# Minibinder variants against a DUF5615 domain-containing protein from Endozoicomonas

Target sequence: MMLLLDENLSPKLVARINNTYPGSLHVLHSKLDNSPDIEIWCYAKKHQMTIVTKDKDFLHYATQYGYPPKLVYLTTGNVKLAVIESILVENEAIIKSFIKRDEGVLKIG

Starting binder sequence: GPLVRYTFHLFIYPRRDARGRPVRAFRLIYRNAYGVVRTYRAIGYEDDEDESDDDALRRLLRQVPNNADLVRRVFA

In silico complex, binder last:
Amino acid sequence: MMLLLDENLSPKLVARINNTYPGSLHVLHSKLDNSPDIEIWCYAKKHQMTIVTKDKDFLHYATQYGYPPKLVYLTTGNVKLAVIESILVENEAIIKSFIKRDEGVLKIG
Amino acid sequence: GPLVRYTFHLFIYPRRDARGRPVRAFRLIYRNAYGVVRTYRAIGYEDDEDESDDDALRRLLRQVPNNADLVRRVFA
């Protein structure tokens, strides 16, 4: 189950979550860091990735276009890298279950 | 709870009612300050011009006692 981390999350997070979510990418590492959000949305859909974001623009896409891709939206605000890592690792079972179920958006906060 | 911890999981997904009408389903799992976990559910009709999805979500959150902080967090 692969995550695509948006530009508002640290690219260093990829290495820290790799054991939990193998094959996950950041938009910087995918050459999407200068791309419009719709191109990031379409990339995640094509590659069967789940978007992790704090950006409300992706919530609007989820409302308009549905899933796939699935969306994990974090309402935690600006927090340290270790906090985001702990959220993703501690919620592994919930996030992976959400990815498998017929559900489109998971907000965590 | 502290800002580095999470207090809720909110699942949002499209469904259709028995008549095929599109609805937005909400499932909220909330852990209160005492550690008690409760689940709340609501639906909103996507074609309702008088109630937006945000209005339906606020209606769901009003089911939660002392919900002001939860409302702020959900819409943050």
């Amino acid at each position: 189950m692969m995550l695509l981390l948006d530009e508002n999350l640290s690219p260093k997070l990829v290495a820290r979550i790799n054991n939990t979510y193998p094959g996950s990418l950041h938009v910087l590492h995918s050459k999407l860091d200068n791309s419009p959000d719709i191109e990031i949305w379409c990339y995640a859909k094509k590659h069967q990735m789940t978007i992790v974001t704090k950006d409300k623009d992706f919530l609007h896409y989820a409302t308009q276009y549905g899933y796939p891709p699935k969306l994990v939206y974090l309402t935690t605000g600006n927090v340290k890298l270790a906090v985001i890592e702990s959220i993703l690792v501690e919620n592994e079972a919930i996030i992976k279950s959400f990815i498998k179920r017929d559900e489109g958006v998971l907000k965590i906060g | 709870g502290p800002l580095v911890r999470y207090t809720f999981h909110l699942f949002i997904y499209p469904r259709r009612d028995a008549r095929g009408r599109p609805v937005r389903a909400f499932r909220l799992i909330y852990r209160n300050a005492y550690g008690v976990v409760r689940t709340y559910r609501a639906i909103g009709y996507e074609d309702d011009e008088d109630e937006s999805d945000d209005d339906a979500l606020r209606r769901l959150l009003r089911q939660v006692p002392n919900n002001a902080d939860l409302v702020r967090r959900v819409f943050a």

Every structure and every effect described here comes from computational prediction rather than measurement.

## The first strand and the loop before it

Trial 1 makes the mutation Y6P in the loop leading into the binder's first strand, and the variant ranks far higher than the start. Tyr6 lies against target Asn91, Ile108 and Gly109, whereas Pro6 only grazes Gly109. Losing contacts does not explain the gain, though proline may help by restricting the backbone just ahead of the strand. Y6P is carried forward.

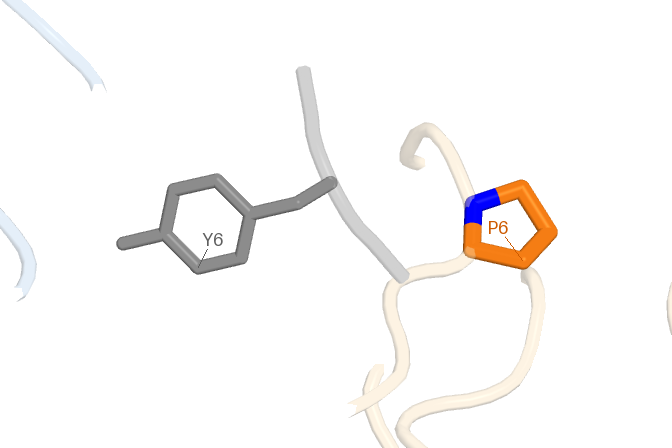
Y6P, with the old binder laid onto the new pose, shows the old side chain in gray and the new in orange, while target residues, blue in close-ups, are too distant to appear. Here and below, any dashes link polar atoms that lie close in one sampled model; the description keeps to bonds found in a majority of the models.

In trial 2, F11S in the first strand is predicted to diminish binding greatly. Phe11 rests against target Phe98, Glu103 and Leu106, but with serine the binder cannot be placed reliably. A small polar side chain probably leaves this largely hydrophobic patch uncovered.

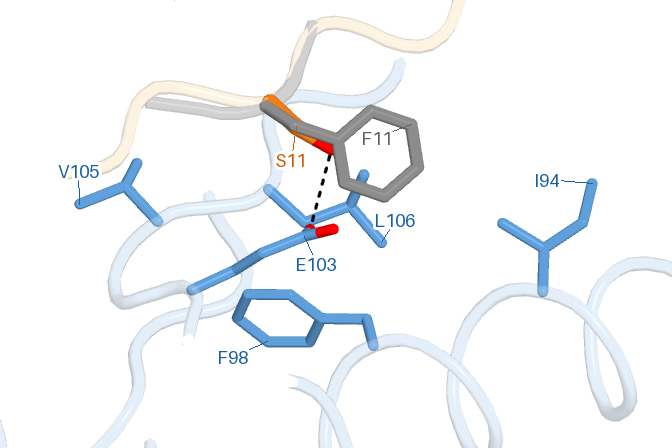
F11S is shown with target Ile94, Phe98, Glu103, Val105 and Leu106.

Trial 3 introduces Y13H farther along the strand, with a strongly negative predicted effect. Tyr13 contacts target Glu103, and His13 reaches both Asp102 and Glu103. Nearby, binder Pro14 leaves target Tyr67, and binder Arg15 loses its salt bridge and hydrogen bond to Asp102. Histidine may unsettle this end of the strand.

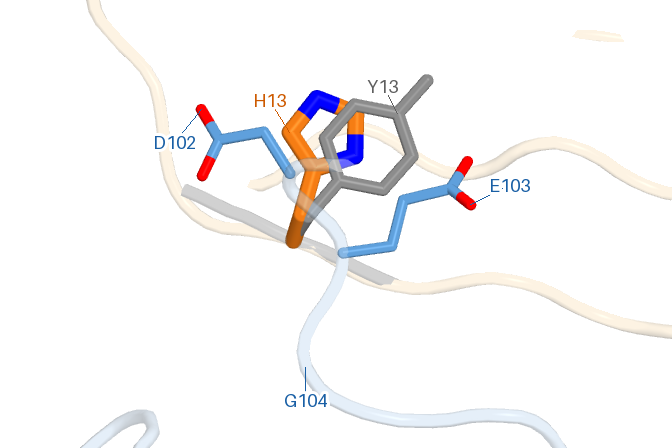
Y13H appears beside target Asp102, Glu103 and Gly104.

Y13F, in trial 4, ranks lower than the best design so far. Phenylalanine meets target Glu103 just as tyrosine does. The missing hydroxyl may matter beside this polar loop, but the contacts show no clear cause.

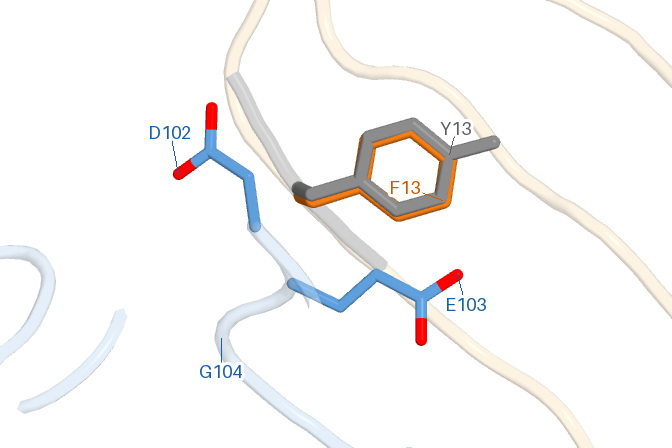
Target Asp102, Glu103 and Gly104 are drawn around Y13F.

Trial 5 places L10W in the first strand, and the design ranks far lower. Leu10 forms a backbone hydrogen bond with target Lys107 and also lies against that residue. With tryptophan, no dependable bound arrangement emerges, suggesting that the large ring is hard to fit where the two strands pair.

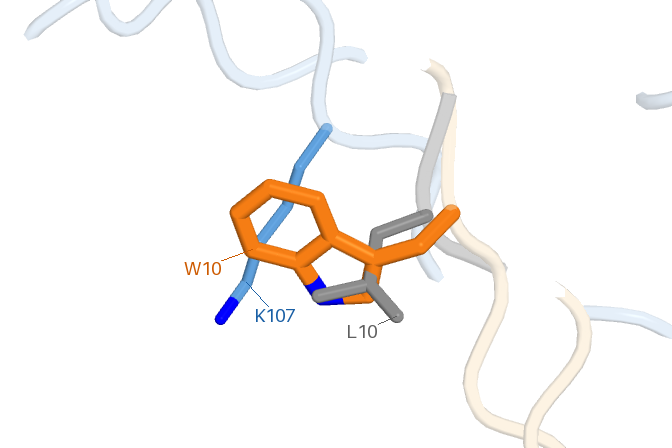
L10W is shown next to target Lys107.

For F11L in trial 6, the predicted effect is strongly negative. Leu11 still reaches target Phe98, Glu103 and Leu106, the same partners as Phe11. Hydrophobic character alone therefore seems insufficient, and a broad, flat ring probably fills the patch better than a branched chain.

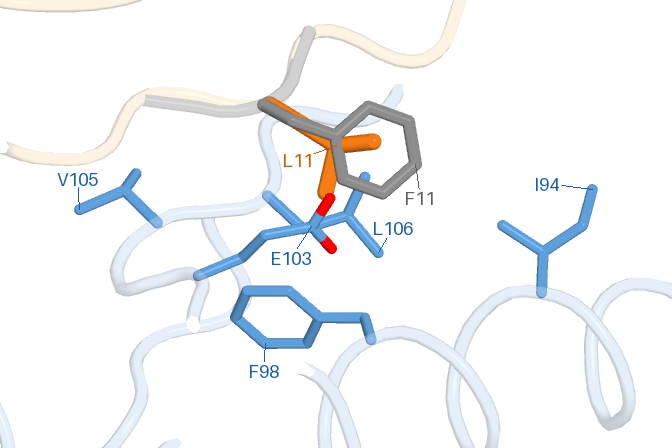
F11L appears with target Ile94, Phe98, Glu103, Val105 and Leu106.

Trial 7, Y13G, is predicted to boost binding. The ring's contact with target Glu103 gives way to faint contacts with Asp102, Glu103 and Gly104. Binder Arg15 loses its bonds to Asp102, as it does with Y13H, so that loss alone cannot explain the histidine result. Glycine may let the strand settle in a way that none of the three rings allows. Y13G joins Y6P in the best design so far.

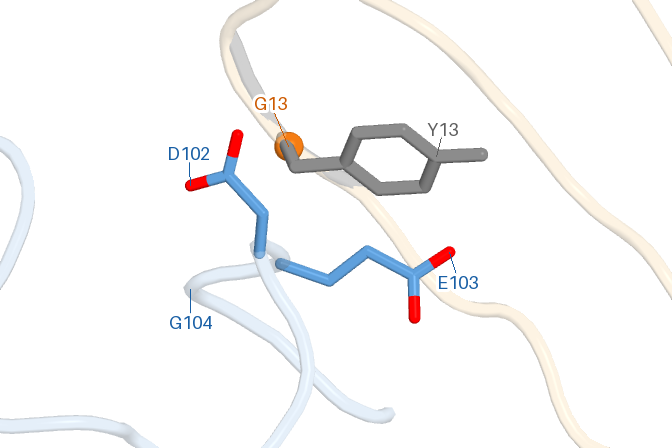
Y13G is shown with target Asp102, Glu103 and Gly104.

## The binder's body and the target's C-terminus

In trial 8, L57I in the binder's first helix ranks lower. Neither side chain makes lasting contact with the target, and the drop comes despite a new hydrogen bond from the backbone of binder Val74 to target Lys107. Isoleucine branches close to the backbone and may suit the helix less well.

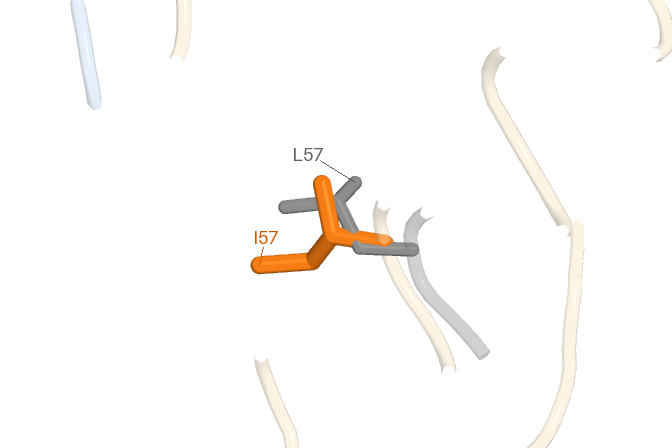
L57I is shown with no target residue near enough to draw.

Trial 9 puts E49P into a binder loop and leaves the ranking essentially unchanged. Neither glutamate nor proline engages the target consistently, and the loop seems to tolerate both. Glu49 stays.

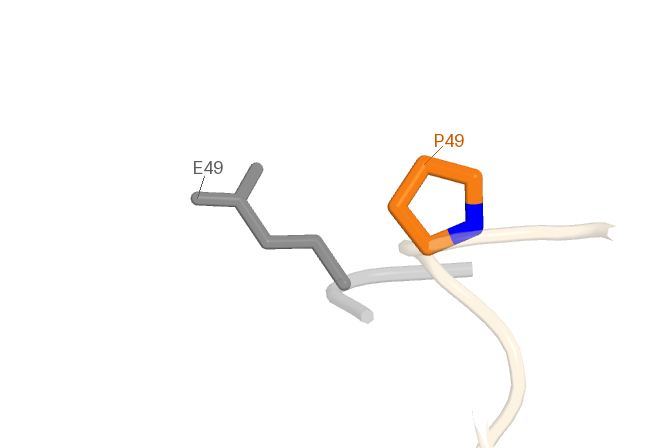
E49P is shown with the old binder laid onto the new pose and no target residue in range.

F8T, in the first strand, has a negative predicted effect in trial 10. Phe8 lies against target Thr75, Lys107, Ile108 and Gly109. Thr8 keeps the backbone pairing with Gly109 and adds a hydrogen bond to that residue's backbone, but gives up the packing. Binder His9 also leaves target Ile108, and binder Phe75 loses its bond to target Lys56. New contacts from binder Arg15 and Ala76 apparently cannot replace the surface covered by the ring.

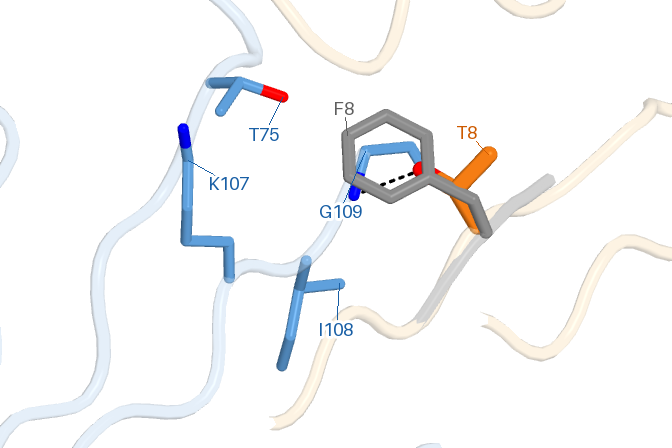
F8T appears with target Thr75, Lys107, Ile108 and Gly109.

Trial 11 makes F8E at the same position, and it ranks far lower. In place of the packing and backbone pairing of Phe8, the prediction gives no trustworthy placement. A carboxylate is probably costly to bury here, even with target Lys107 nearby.

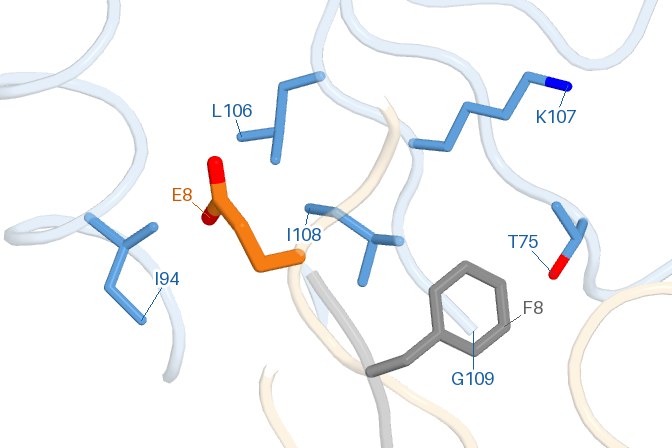
F8E, laid onto the earlier design's pose, is shown with target Thr75, Ile94 and Leu106 through Gly109.

In trial 12, the loop mutation D48N is predicted to boost binding. Position 48 has no persistent target contact before or after, yet binder Arg15 now rests against target Gly66 and Tyr67. The benefit appears indirect, perhaps because removing a negative charge shifts the binder's loops. D48N is carried forward with Y6P and Y13G.

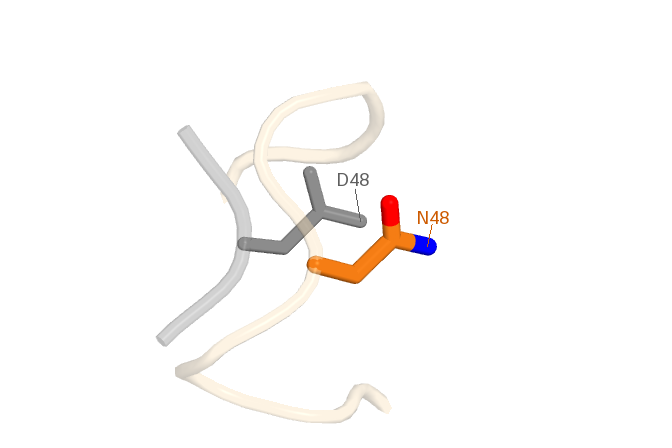
D48N is shown with no target residue close enough to include.

Trial 13 makes S52D, also in a loop, and ranks lower than the best design so far. Neither residue holds a target contact, but binder Arg15 loses its packing against target Gly66 and Tyr67 and its hydrogen bond to the backbone of Ala62. Together with D48N, this hints that negative charge in this region can affect where Arg15 sits.

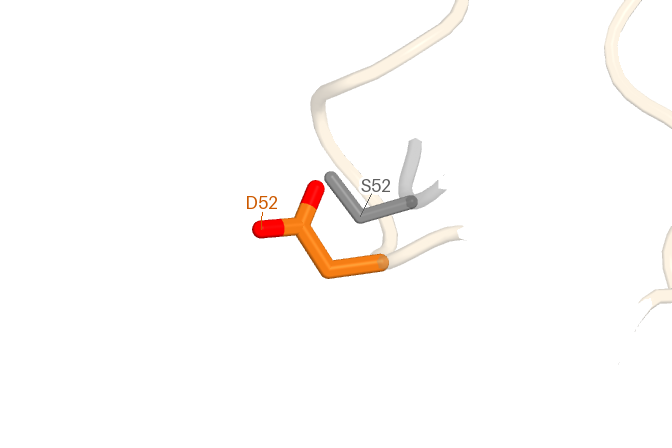
S52D appears without target residues, as none lies close by.

## The paired strands and the second helix

With F11K in trial 14, predicted binding is sharply diminished. In the best design so far, Phe11 nestles against target Ile94, Phe98, Glu103 and Leu106, while the lysine variant has no reliable pose. Lysine could in principle pair with Glu103, but putting a charge on the hydrophobic patch probably costs much more.

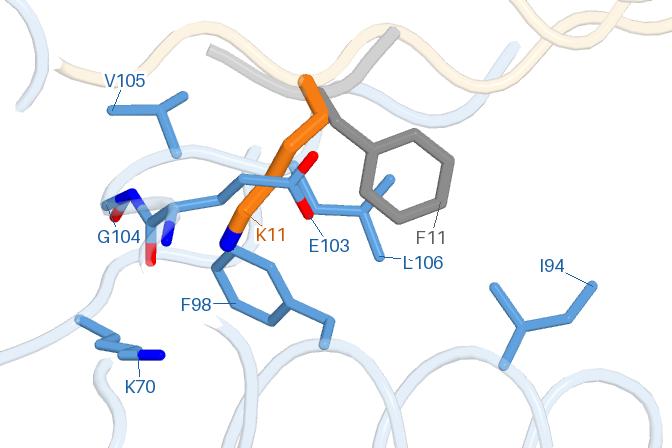
F11K, laid onto the earlier design's pose, is shown with target residues including Ile94, Phe98, Glu103 and Leu106.

Trial 15 introduces V74N in the binder's second helix, and the predicted effect is negative. Val74 brushes target Lys107, whereas Asn74 has no stable partner on the target. The backbone of neighboring Phe75 also loses its hydrogen bond to target Lys56, so valine may help position the end of the helix.

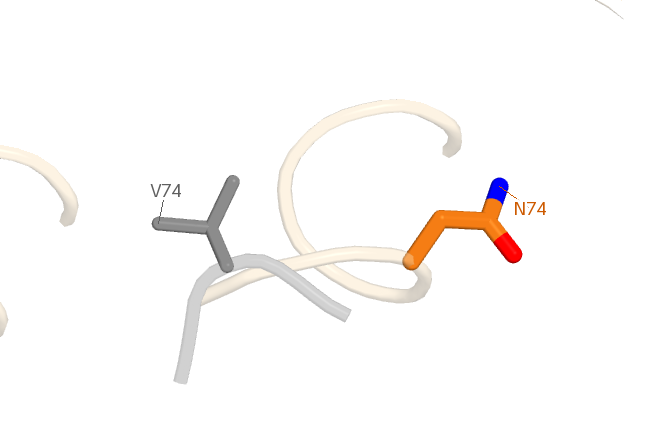
V74N is shown with the old binder laid onto the new pose and no target residue near enough to draw.

L10Y ranks far lower in trial 16. Tyr10 keeps leucine's backbone pairing and packing with target Lys107 and adds a hydrogen bond to it. Other contacts appear too, including a salt bridge from binder Arg5 to target Glu90. However, binder Phe8 comes away from target Thr75, Lys107 and Ile108. As with tryptophan, the ring seems too bulky, here at the expense of a neighbor on the same face of the strand.

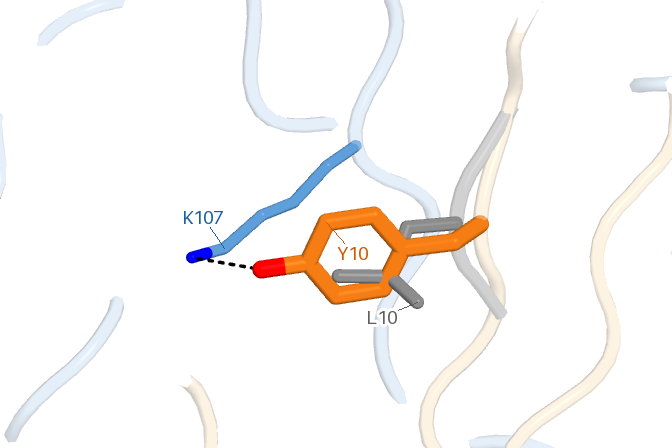
L10Y is drawn beside target Lys107.

Trial 17, A68D in the second helix, has a roughly neutral predicted effect. Neither alanine nor aspartate keeps contact with the target, which may be why the added charge is tolerated. Ala68 is retained.

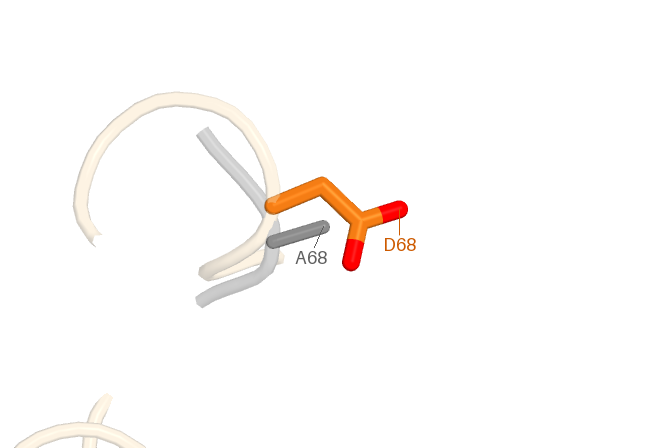
A68D is shown with no target residue in range.

In trial 18, I12S in the first strand is predicted to diminish binding. Ser12 preserves the backbone hydrogen bonds to target Gly104 and Val105 but lacks isoleucine's packing against Val105. Binder Arg15 also loses its contacts with target Ala62, Thr63 and Gly66. The strand pairing seems to benefit from a hydrophobic side chain covering it.

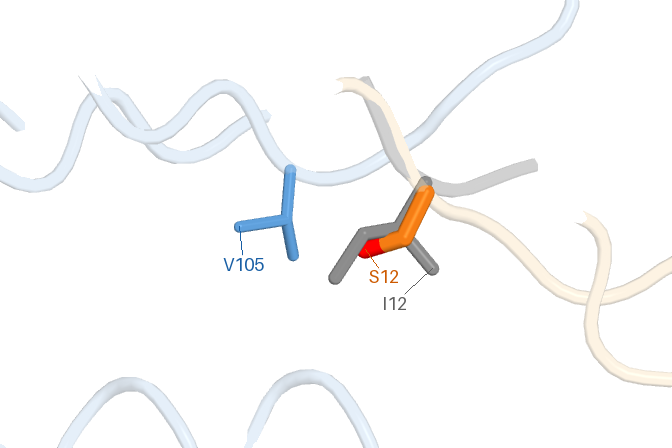
I12S appears next to target Val105.

## The interface as a whole

The best design overall combines Y6P, Y13G and D48N. It ranks far higher than the start, and its interface is predicted with confidence.

Final binder sequence: GPLVRPTFHLFIGPRRDARGRPVRAFRLIYRNAYGVVRTYRAIGYEDNEDESDDDALRRLLRQVPNNADLVRRVFA

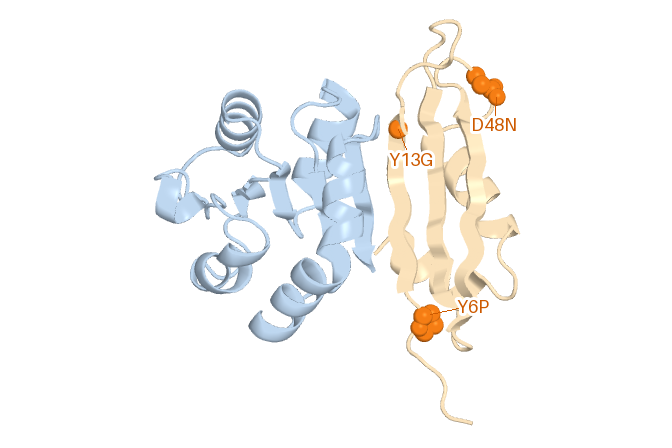
The whole final complex shows the target in pale blue and the binder in pale orange, with side chains that differ from the start as orange spheres.

The predictions favor a binder strand that pairs with the target's C-terminal strand, through backbone hydrogen bonds from binder Phe8 to target Gly109, Leu10 to Lys107, and Ile12 to Gly104 and Val105. Around this core, binder His9 hydrogen bonds to target Asn91, Arg15 reaches target Ala62, Thr63, Gly66 and Tyr67, Arg27 forms a salt bridge with target Glu103, and the Phe75 backbone bonds to target Lys56. These supporting positions are not mutated, so their individual value is uncertain.

Among the side chains tried, the predictions favor phenylalanine at binder position 8 and at position 11, where it covers target Ile94, Phe98 and Leu106. They prefer aliphatic residues alongside, with leucine at 10 and isoleucine at 12. Proline at 6, glycine at 13, asparagine at 48, leucine at 57 and valine at 74 are favored despite little or no direct contact.

They disfavor small polar or charged residues at 8 and 11, leucine at 11, bulky aromatics at 10, serine at 12, rings at 13 and aspartate at 52. Above all, they favor keeping the strand's hydrophobic packing intact, since variants that trade it for extra hydrogen bonds rank lower.